The surface covered by the binder consisted of an exposed β-strand, the loops at either end of it, and the face of a neighboring helix. It offered backbone groups for strand pairing and a hydrophobic patch bordered by charged side chains. The target was a putative pterin-4-alpha-carbinolamine dehydratase from Pontibacillus, and its partner was a minibinder of 63 residues. All structures and binding effects described here were computed, and none was measured.

Target sequence: MSTLSQTEIKQKHEDIPQWEVKDEVEIERVYTFAQYKDGLEFVQQIGTIADEKDHHPSIRLEYKEVIVALTSHDVGGLTNRDFDLAQRFDEVYENRK

Starting binder sequence: MLYLRFPGDKEIRAKRISKKTFLLIIRKNGKTYKAYFEVKDKKNILREILEALLKAAEELGLN

Predicted starting complex, target first:
Amino acid sequence: MSTLSQTEIKQKHEDIPQWEVKDEVEIERVYTFAQYKDGLEFVQQIGTIADEKDHHPSIRLEYKEVIVALTSHDVGGLTNRDFDLAQRFDEVYENRK
Amino acid sequence: MLYLRFPGDKEIRAKRISKKTFLLIIRKNGKTYKAYFEVKDKKNILREILEALLKAAEELGLN
Repeated sequence: MSTLSQTEIKQKHEDIPQWEVKDEVEIERVYTFAQYKDGLEFVQQIGTIADEKDHHPSIRLEYKEVIVALTSHDVGGLTNRDFDLAQRFDEVYENRK
Repeated sequence: MLYLRFPGDKEIRAKRISKKTFLLIIRKNGKTYKAYFEVKDKKNILREILEALLKAAEELGLN
């Protein structure tokens, strides 16, 4: 498995437009919540998905925000796994509304 | 890897040291506590870490 090209990243980014692409090696999104407990529940939900896929994000729980970052450390950049997982996390977030 | 903030300038985080071992770092009232945590089942890494962090938070009165 190798890192995605700049063109491939731009194409994949269209599926997750609320994520920021950082330095072509990492993607990040801030999720917002009305209450702290909702953010904590979201962390538990995406944690289950990450365990299931054996691909783990960086997760930061703040008071009303969850900041999630993804990269493929084993190849030193972004792969399809990062974008697939980000899309799954977005679906979880939208289904909680 | 995993960072949880609590009200009152309290926080807990987990840093991966090896495949199954994590360093738990707890900050409360200007003091830092550290402990190693070993995941028992690789299929439940985040679940086990979250459970350990939340348990530590309860024991230290962070939540």

The binder's first strand paired with the target's strand, with backbone hydrogen bonds running from binder Met1, Tyr3 and Arg5 to target Ile59 and Leu61. Binder Arg5 also formed a salt bridge with target Glu62, although it lay near the like charge of target Arg60. In the binder's helix, the backbone of Ile45, Leu46 and Arg47 hydrogen-bonded to target Asp51, while binder Leu50 rested on target Val43 and Gln44. Each new design was made from, and compared with, the best one so far, called the baseline.

Introduced into the starting binder, leucine 4 to valine was predicted to be a large setback for binding. Leu4, in the pairing strand, had packed against target Leu61, and with valine the binder could not be placed reliably. Valine generally suits strands, but it is shorter and may have failed to reach its hydrophobic partner.

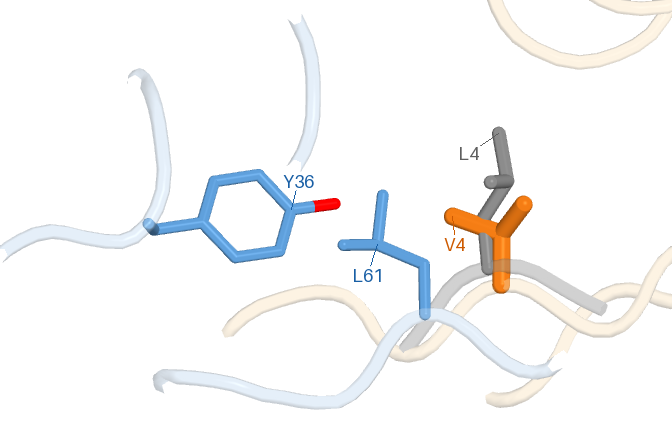
Leucine 4 to valine is shown near target Tyr36 and Leu61, with the old side chain in gray, the new one in orange and target residues in blue. These views use one predicted model apiece and draw its polar contacts as dashes; the text follows the consensus of the predictions, so the two can differ.

Leucine 4 to arginine was likely a severe setback, according to the calculation. Again no dependable binding geometry emerged. Arginine has ample length, but its charge would be costly to bury against target Leu61, which suggested that this position needed hydrophobic character as well as reach.

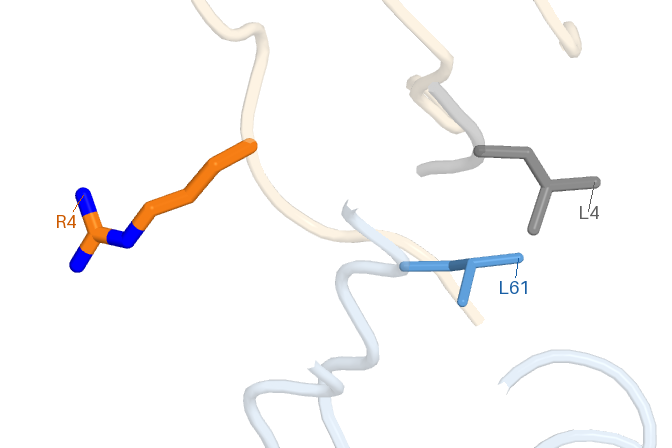
Leucine 4 to arginine is shown beside target Leu61, with the variant laid onto the earlier design's pose.

Proline 7 to threonine was computed to be strongly unfavorable for binding. Pro7, in the loop after the binder's first strand, had leaned on target Tyr63, whereas the new design had no well-defined position on the target. Proline restricts the backbone and offers a nonpolar ring to aromatic neighbors, and threonine may have sacrificed both advantages.

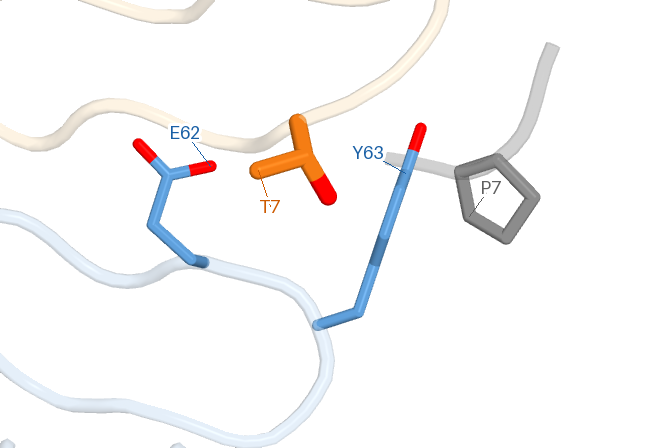
Proline 7 to threonine is superimposed on the earlier design's pose, near target Glu62 and Tyr63.

In this binder, methionine 1 to valine was a major setback for predicted binding. Met1 had made a backbone hydrogen bond with target Ile59, but after the mutation the whole arrangement became uncertain. Since valine has the same backbone groups, that contact did not explain the result.

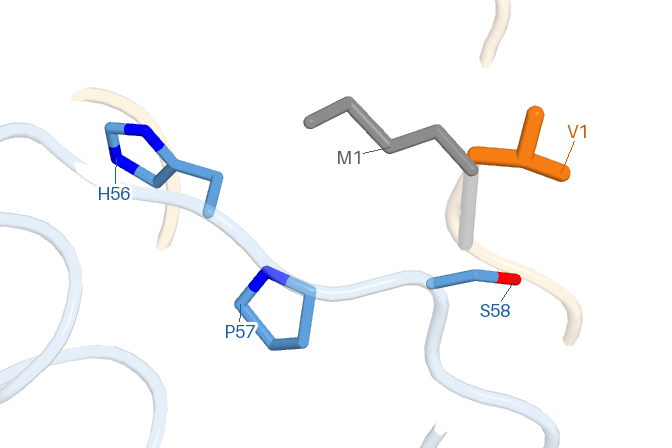
Methionine 1 to valine is shown with target His56, Pro57 and Ser58.

Phenylalanine 6 to leucine, combined with arginine 47 to leucine, was likely a setback in the model. At the end of the binder's first strand, Leu6 kept the backbone hydrogen bond to target Tyr63 but lost the ring's packing against target Tyr36. In the helix, Leu47 kept the backbone bond to target Asp51 while removing a positive charge near that acid. Either mutation could have been responsible.

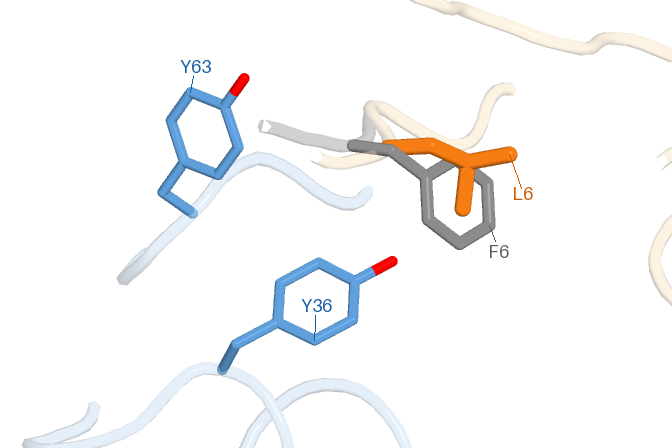
Phenylalanine 6 to leucine is shown with target Tyr36 and Tyr63.

Phenylalanine 6 to valine together with leucine 46 to threonine was predicted to be unfavorable for binding. Binder Val6 only grazed target Tyr36 and Tyr63, without the earlier backbone bond. Binder Thr46 still touched target Gly47 and added a hydrogen bond to target Asp51, but it lost contact with target His56, and binder Arg47 lost its backbone bond to that aspartate. The new polar contact apparently did not repay the losses, though the two mutations could not be judged separately.

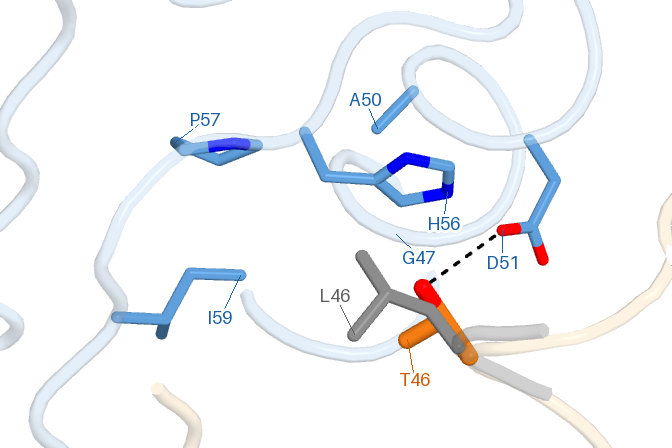
Leucine 46 to threonine is shown among target residues including Gly47, Asp51 and His56.

Placed in the binder's first strand, leucine 2 to tyrosine was a large setback for computed binding. Leu2 had lain against target Ile59, and the tyrosine design gave no trustworthy complex. A rigid ring with a polar tip probably fitted poorly in a space that had accommodated leucine. The starting sequence remained the baseline.

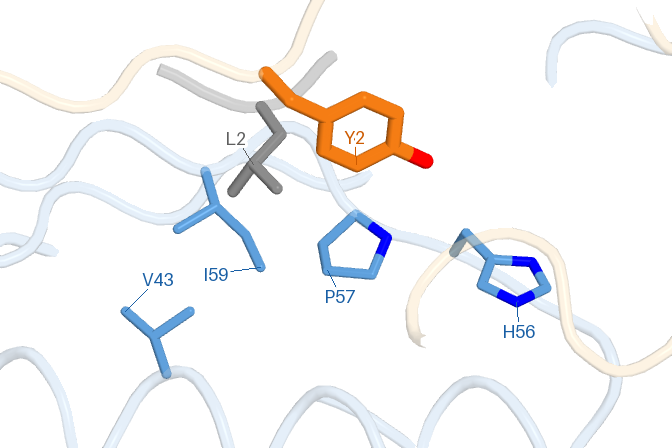
Leucine 2 to tyrosine is shown with target Val43, His56, Pro57 and Ile59.

Tyrosine 3 to phenylalanine was likely an improvement, by the same calculation. Like the tyrosine, binder Phe3 paired through its backbone with target Ile59 and Leu61 and laid its side chain against target Arg60. The hydroxyl group thus seemed dispensable, although the unchanged contacts did not reveal why removing it helped. This design became the baseline.

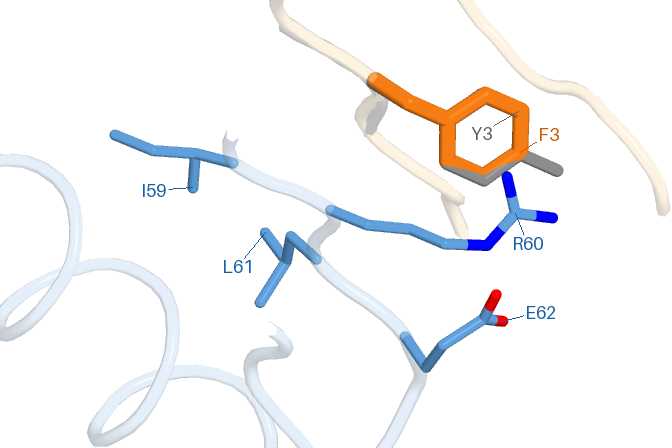
Tyrosine 3 to phenylalanine is shown beside target Ile59, Arg60, Leu61 and Glu62.

Phenylalanine 3 to glutamate was expected to be highly unfavorable for binding. An acid might seem a natural partner for target Arg60, yet the design found no convincing placement. Glutamate lacks the broad face shared by tyrosine and phenylalanine, favors strands less, and could have been repelled by target Glu62. Phe3 was retained.

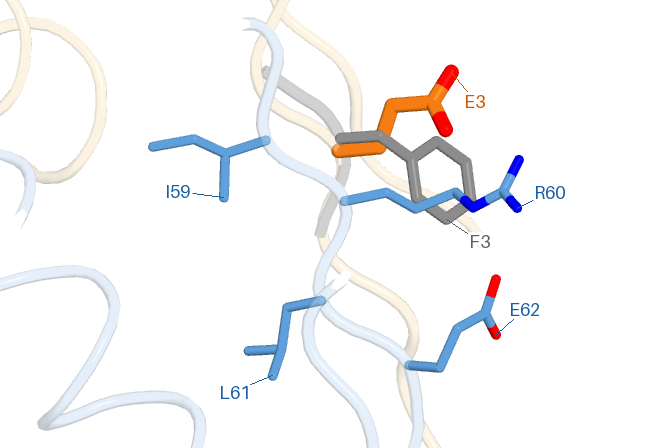
Phenylalanine 3 to glutamate is shown beside target Ile59, Arg60, Leu61 and Glu62.

Introduced together into the binder's helix, leucine 46 to methionine and arginine 47 to lysine were a predicted improvement for binding. Met46 covered target Gly47 and His56 as leucine had, and both new residues kept their backbone bonds to target Asp51. Flexible methionine may have settled better over the glycine while lysine preserved the positive charge, but the contacts singled out neither mutation. Both joined Phe3 in the new baseline.

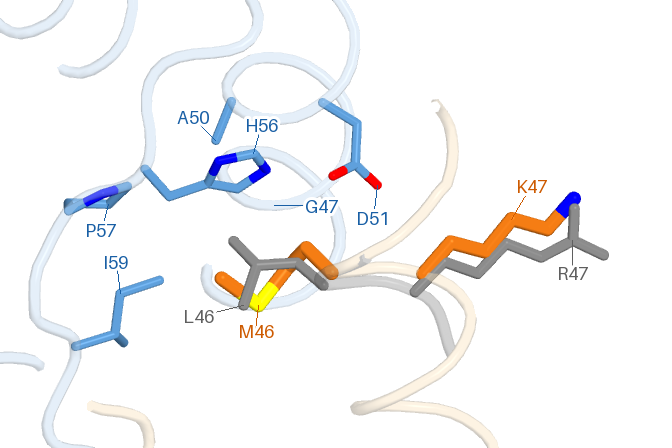
Leucine 46 to methionine and arginine 47 to lysine are shown with target residues including Gly47, Asp51 and His56.

Leucine 4 to tryptophan was likely a major setback for modelled binding. Binder Trp4 still touched target Leu61, reached target Leu40 and hydrogen-bonded to target Tyr36, while binder Met1 gained a backbone bond to target Ser58. These added contacts did not account for the decline. Taken with valine and arginine, the result suggested a site closely matched to leucine's size and nonpolar character, and Leu4 stayed.

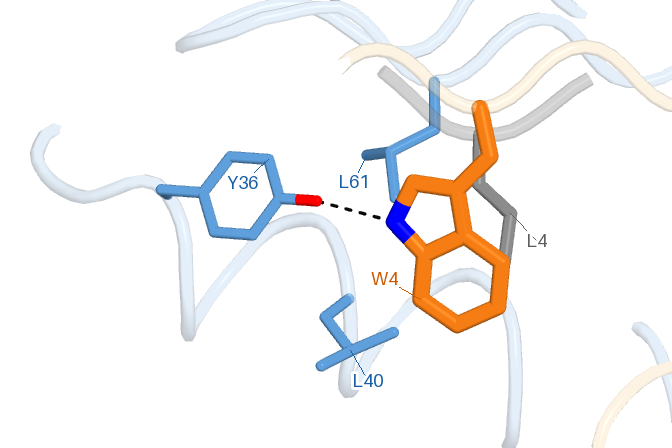
Leucine 4 to tryptophan is shown with target Tyr36, Leu40 and Leu61.

Leucine 2 to phenylalanine with leucine 50 to tyrosine was computed to be very unfavorable for binding. Binder Phe2 still met target Ile59. In the helix, Tyr50 touched and hydrogen-bonded to target Gln44 but gave up leucine's contact with target Val43. Binder Met46 gained packing against target Asp51, whereas binder Leu54 lost the contact with target Leu40 that it had made in the baseline. The larger rings may have disturbed the fit between the helices, and the pair was discarded.

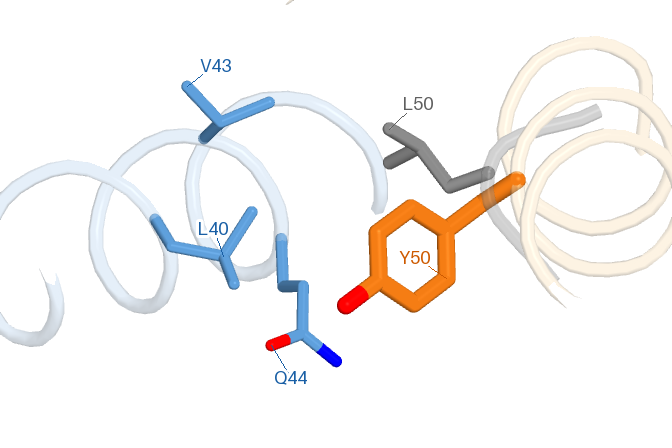
Leucine 50 to tyrosine is shown with target Leu40, Val43 and Gln44.

Introduced alone into the baseline, leucine 2 to phenylalanine was a predicted setback for binding. Contact with target Ile59 persisted, and binder Met46 again gained packing against target Asp51, so no lost contact explained it. Both aromatic replacements had now fared worse than Leu2, suggesting a preference for a smaller aliphatic side chain, and leucine was kept. The milder decline here also implied that Tyr50 had added to the damage in the preceding design.

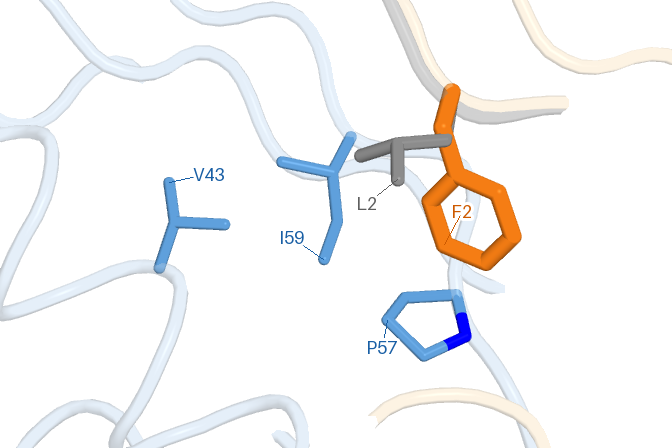
Leucine 2 to phenylalanine is shown with target Val43, Pro57 and Ile59.

Phenylalanine 6 to tyrosine was likely an improvement, as modelled. In this baseline, binder Phe6 made only glancing contact with target Tyr36 and Tyr63, and Tyr6 did the same, leaving the gain unexplained by contacts. A hydroxyl group may have suited a partly exposed position while preserving the ring that leucine and valine lacked. Tyr6 was carried into the baseline.

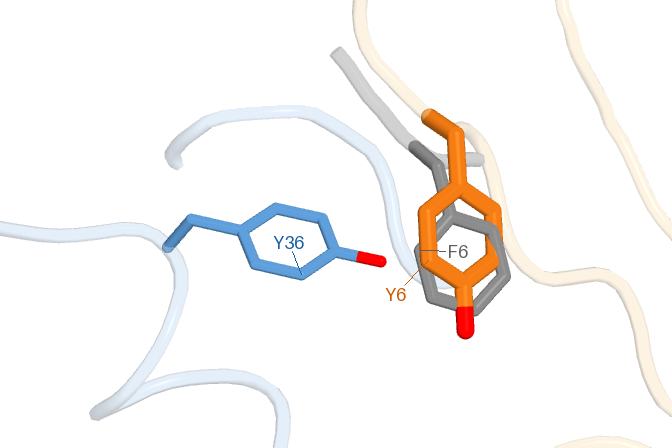
Phenylalanine 6 to tyrosine is shown beside target Tyr36.

Lysine 20 to arginine was predicted to be neutral for binding. This position lay in a binder loop, where neither residue made lasting contact with the target. The exchange also conserved the charge, and it was not adopted.

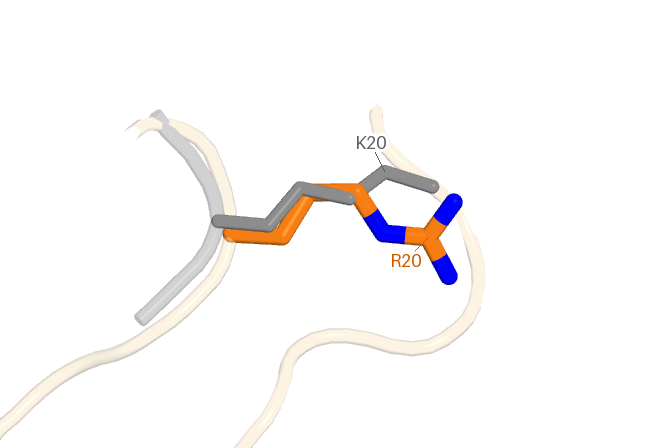
Lysine 20 to arginine is shown with no target residue close enough to draw.

Introduced into the binder's fourth strand, glutamate 38 to lysine was a neutral change for computed binding. Neither side chain engaged the target consistently, which probably explained why even a charge reversal mattered little. The baseline kept Glu38.

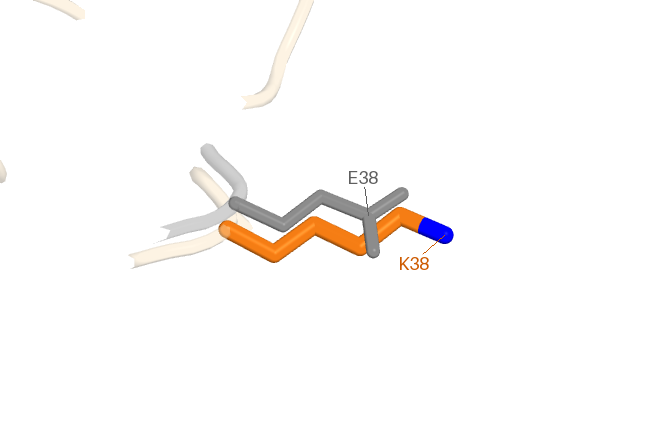
Glutamate 38 to lysine is shown without target residues, none being near enough.

Lysine 15 to glutamate was likely a wash in the prediction. This residue, in the binder's second strand, had no persistent partner on the target before or after the mutation. Its charge appeared unimportant to the interface, and Lys15 remained.

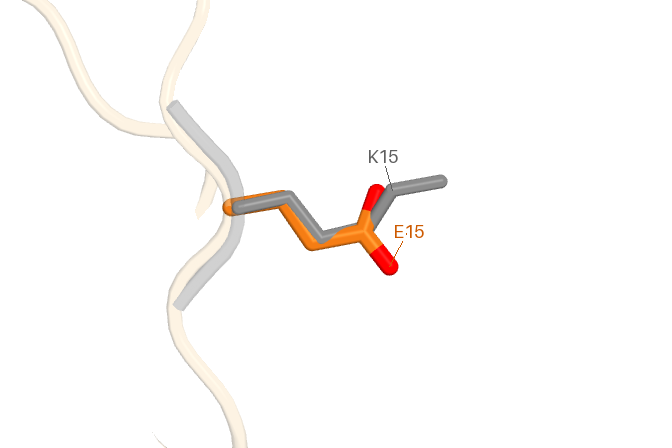
Lysine 15 to glutamate is shown with no target residue within drawing range.

The best design overall combined tyrosine 3 to phenylalanine, phenylalanine 6 to tyrosine, leucine 46 to methionine and arginine 47 to lysine. Although each mutation was conservative, the design was predicted to bind far better than the starting one, and its interface was modelled with confidence.

Final binder sequence: MLFLRYPGDKEIRAKRISKKTFLLIIRKNGKTYKAYFEVKDKKNIMKEILEALLKAAEELGLN

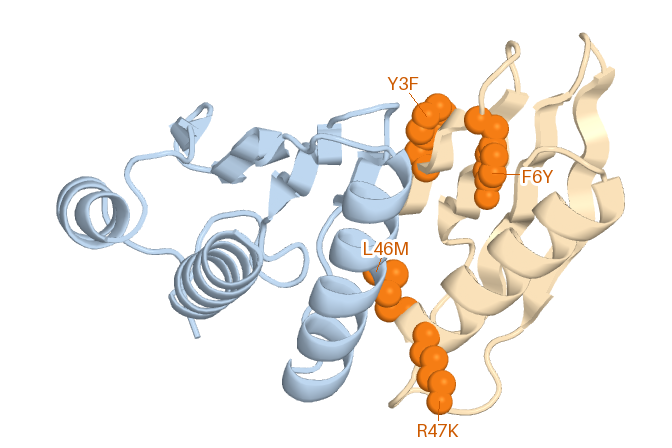
The whole final complex is shown with the target in pale blue, the binder in pale orange and the side chains that differ from the start as orange spheres.

Against this target, the predictions favored a binder strand paired with target Ile59 and Leu61 and fitted with side chains of closely matched shape. On the binder, that meant methionine at position 1, leucines at 2 and 4, and phenylalanine at 3 against target Arg60, with tyrosine at 6 and proline at 7 near target Tyr63. Binder Arg5 supplied strand pairing and a salt bridge to target Glu62, although it was never varied.

In the binder's helix, the favored arrangement presented the backbone of residues 45 to 47 to target Asp51, with Met46 and Lys47 supported as a pair. Binder Leu50 covered target Val43 and Gln44, and the unvaried binder Leu54 met target Leu40. The predictions argued against valine at binder position 1, aromatic rings at 2 and probably 50, an acid at 3, smaller, charged or bulky replacements at 4, and threonine at 7. Mutations outside the interface made little difference, and extra hydrogen bonds did not ensure a gain. The predicted improvements came from modest changes that preserved the strand pairing and hydrophobic packing already in place.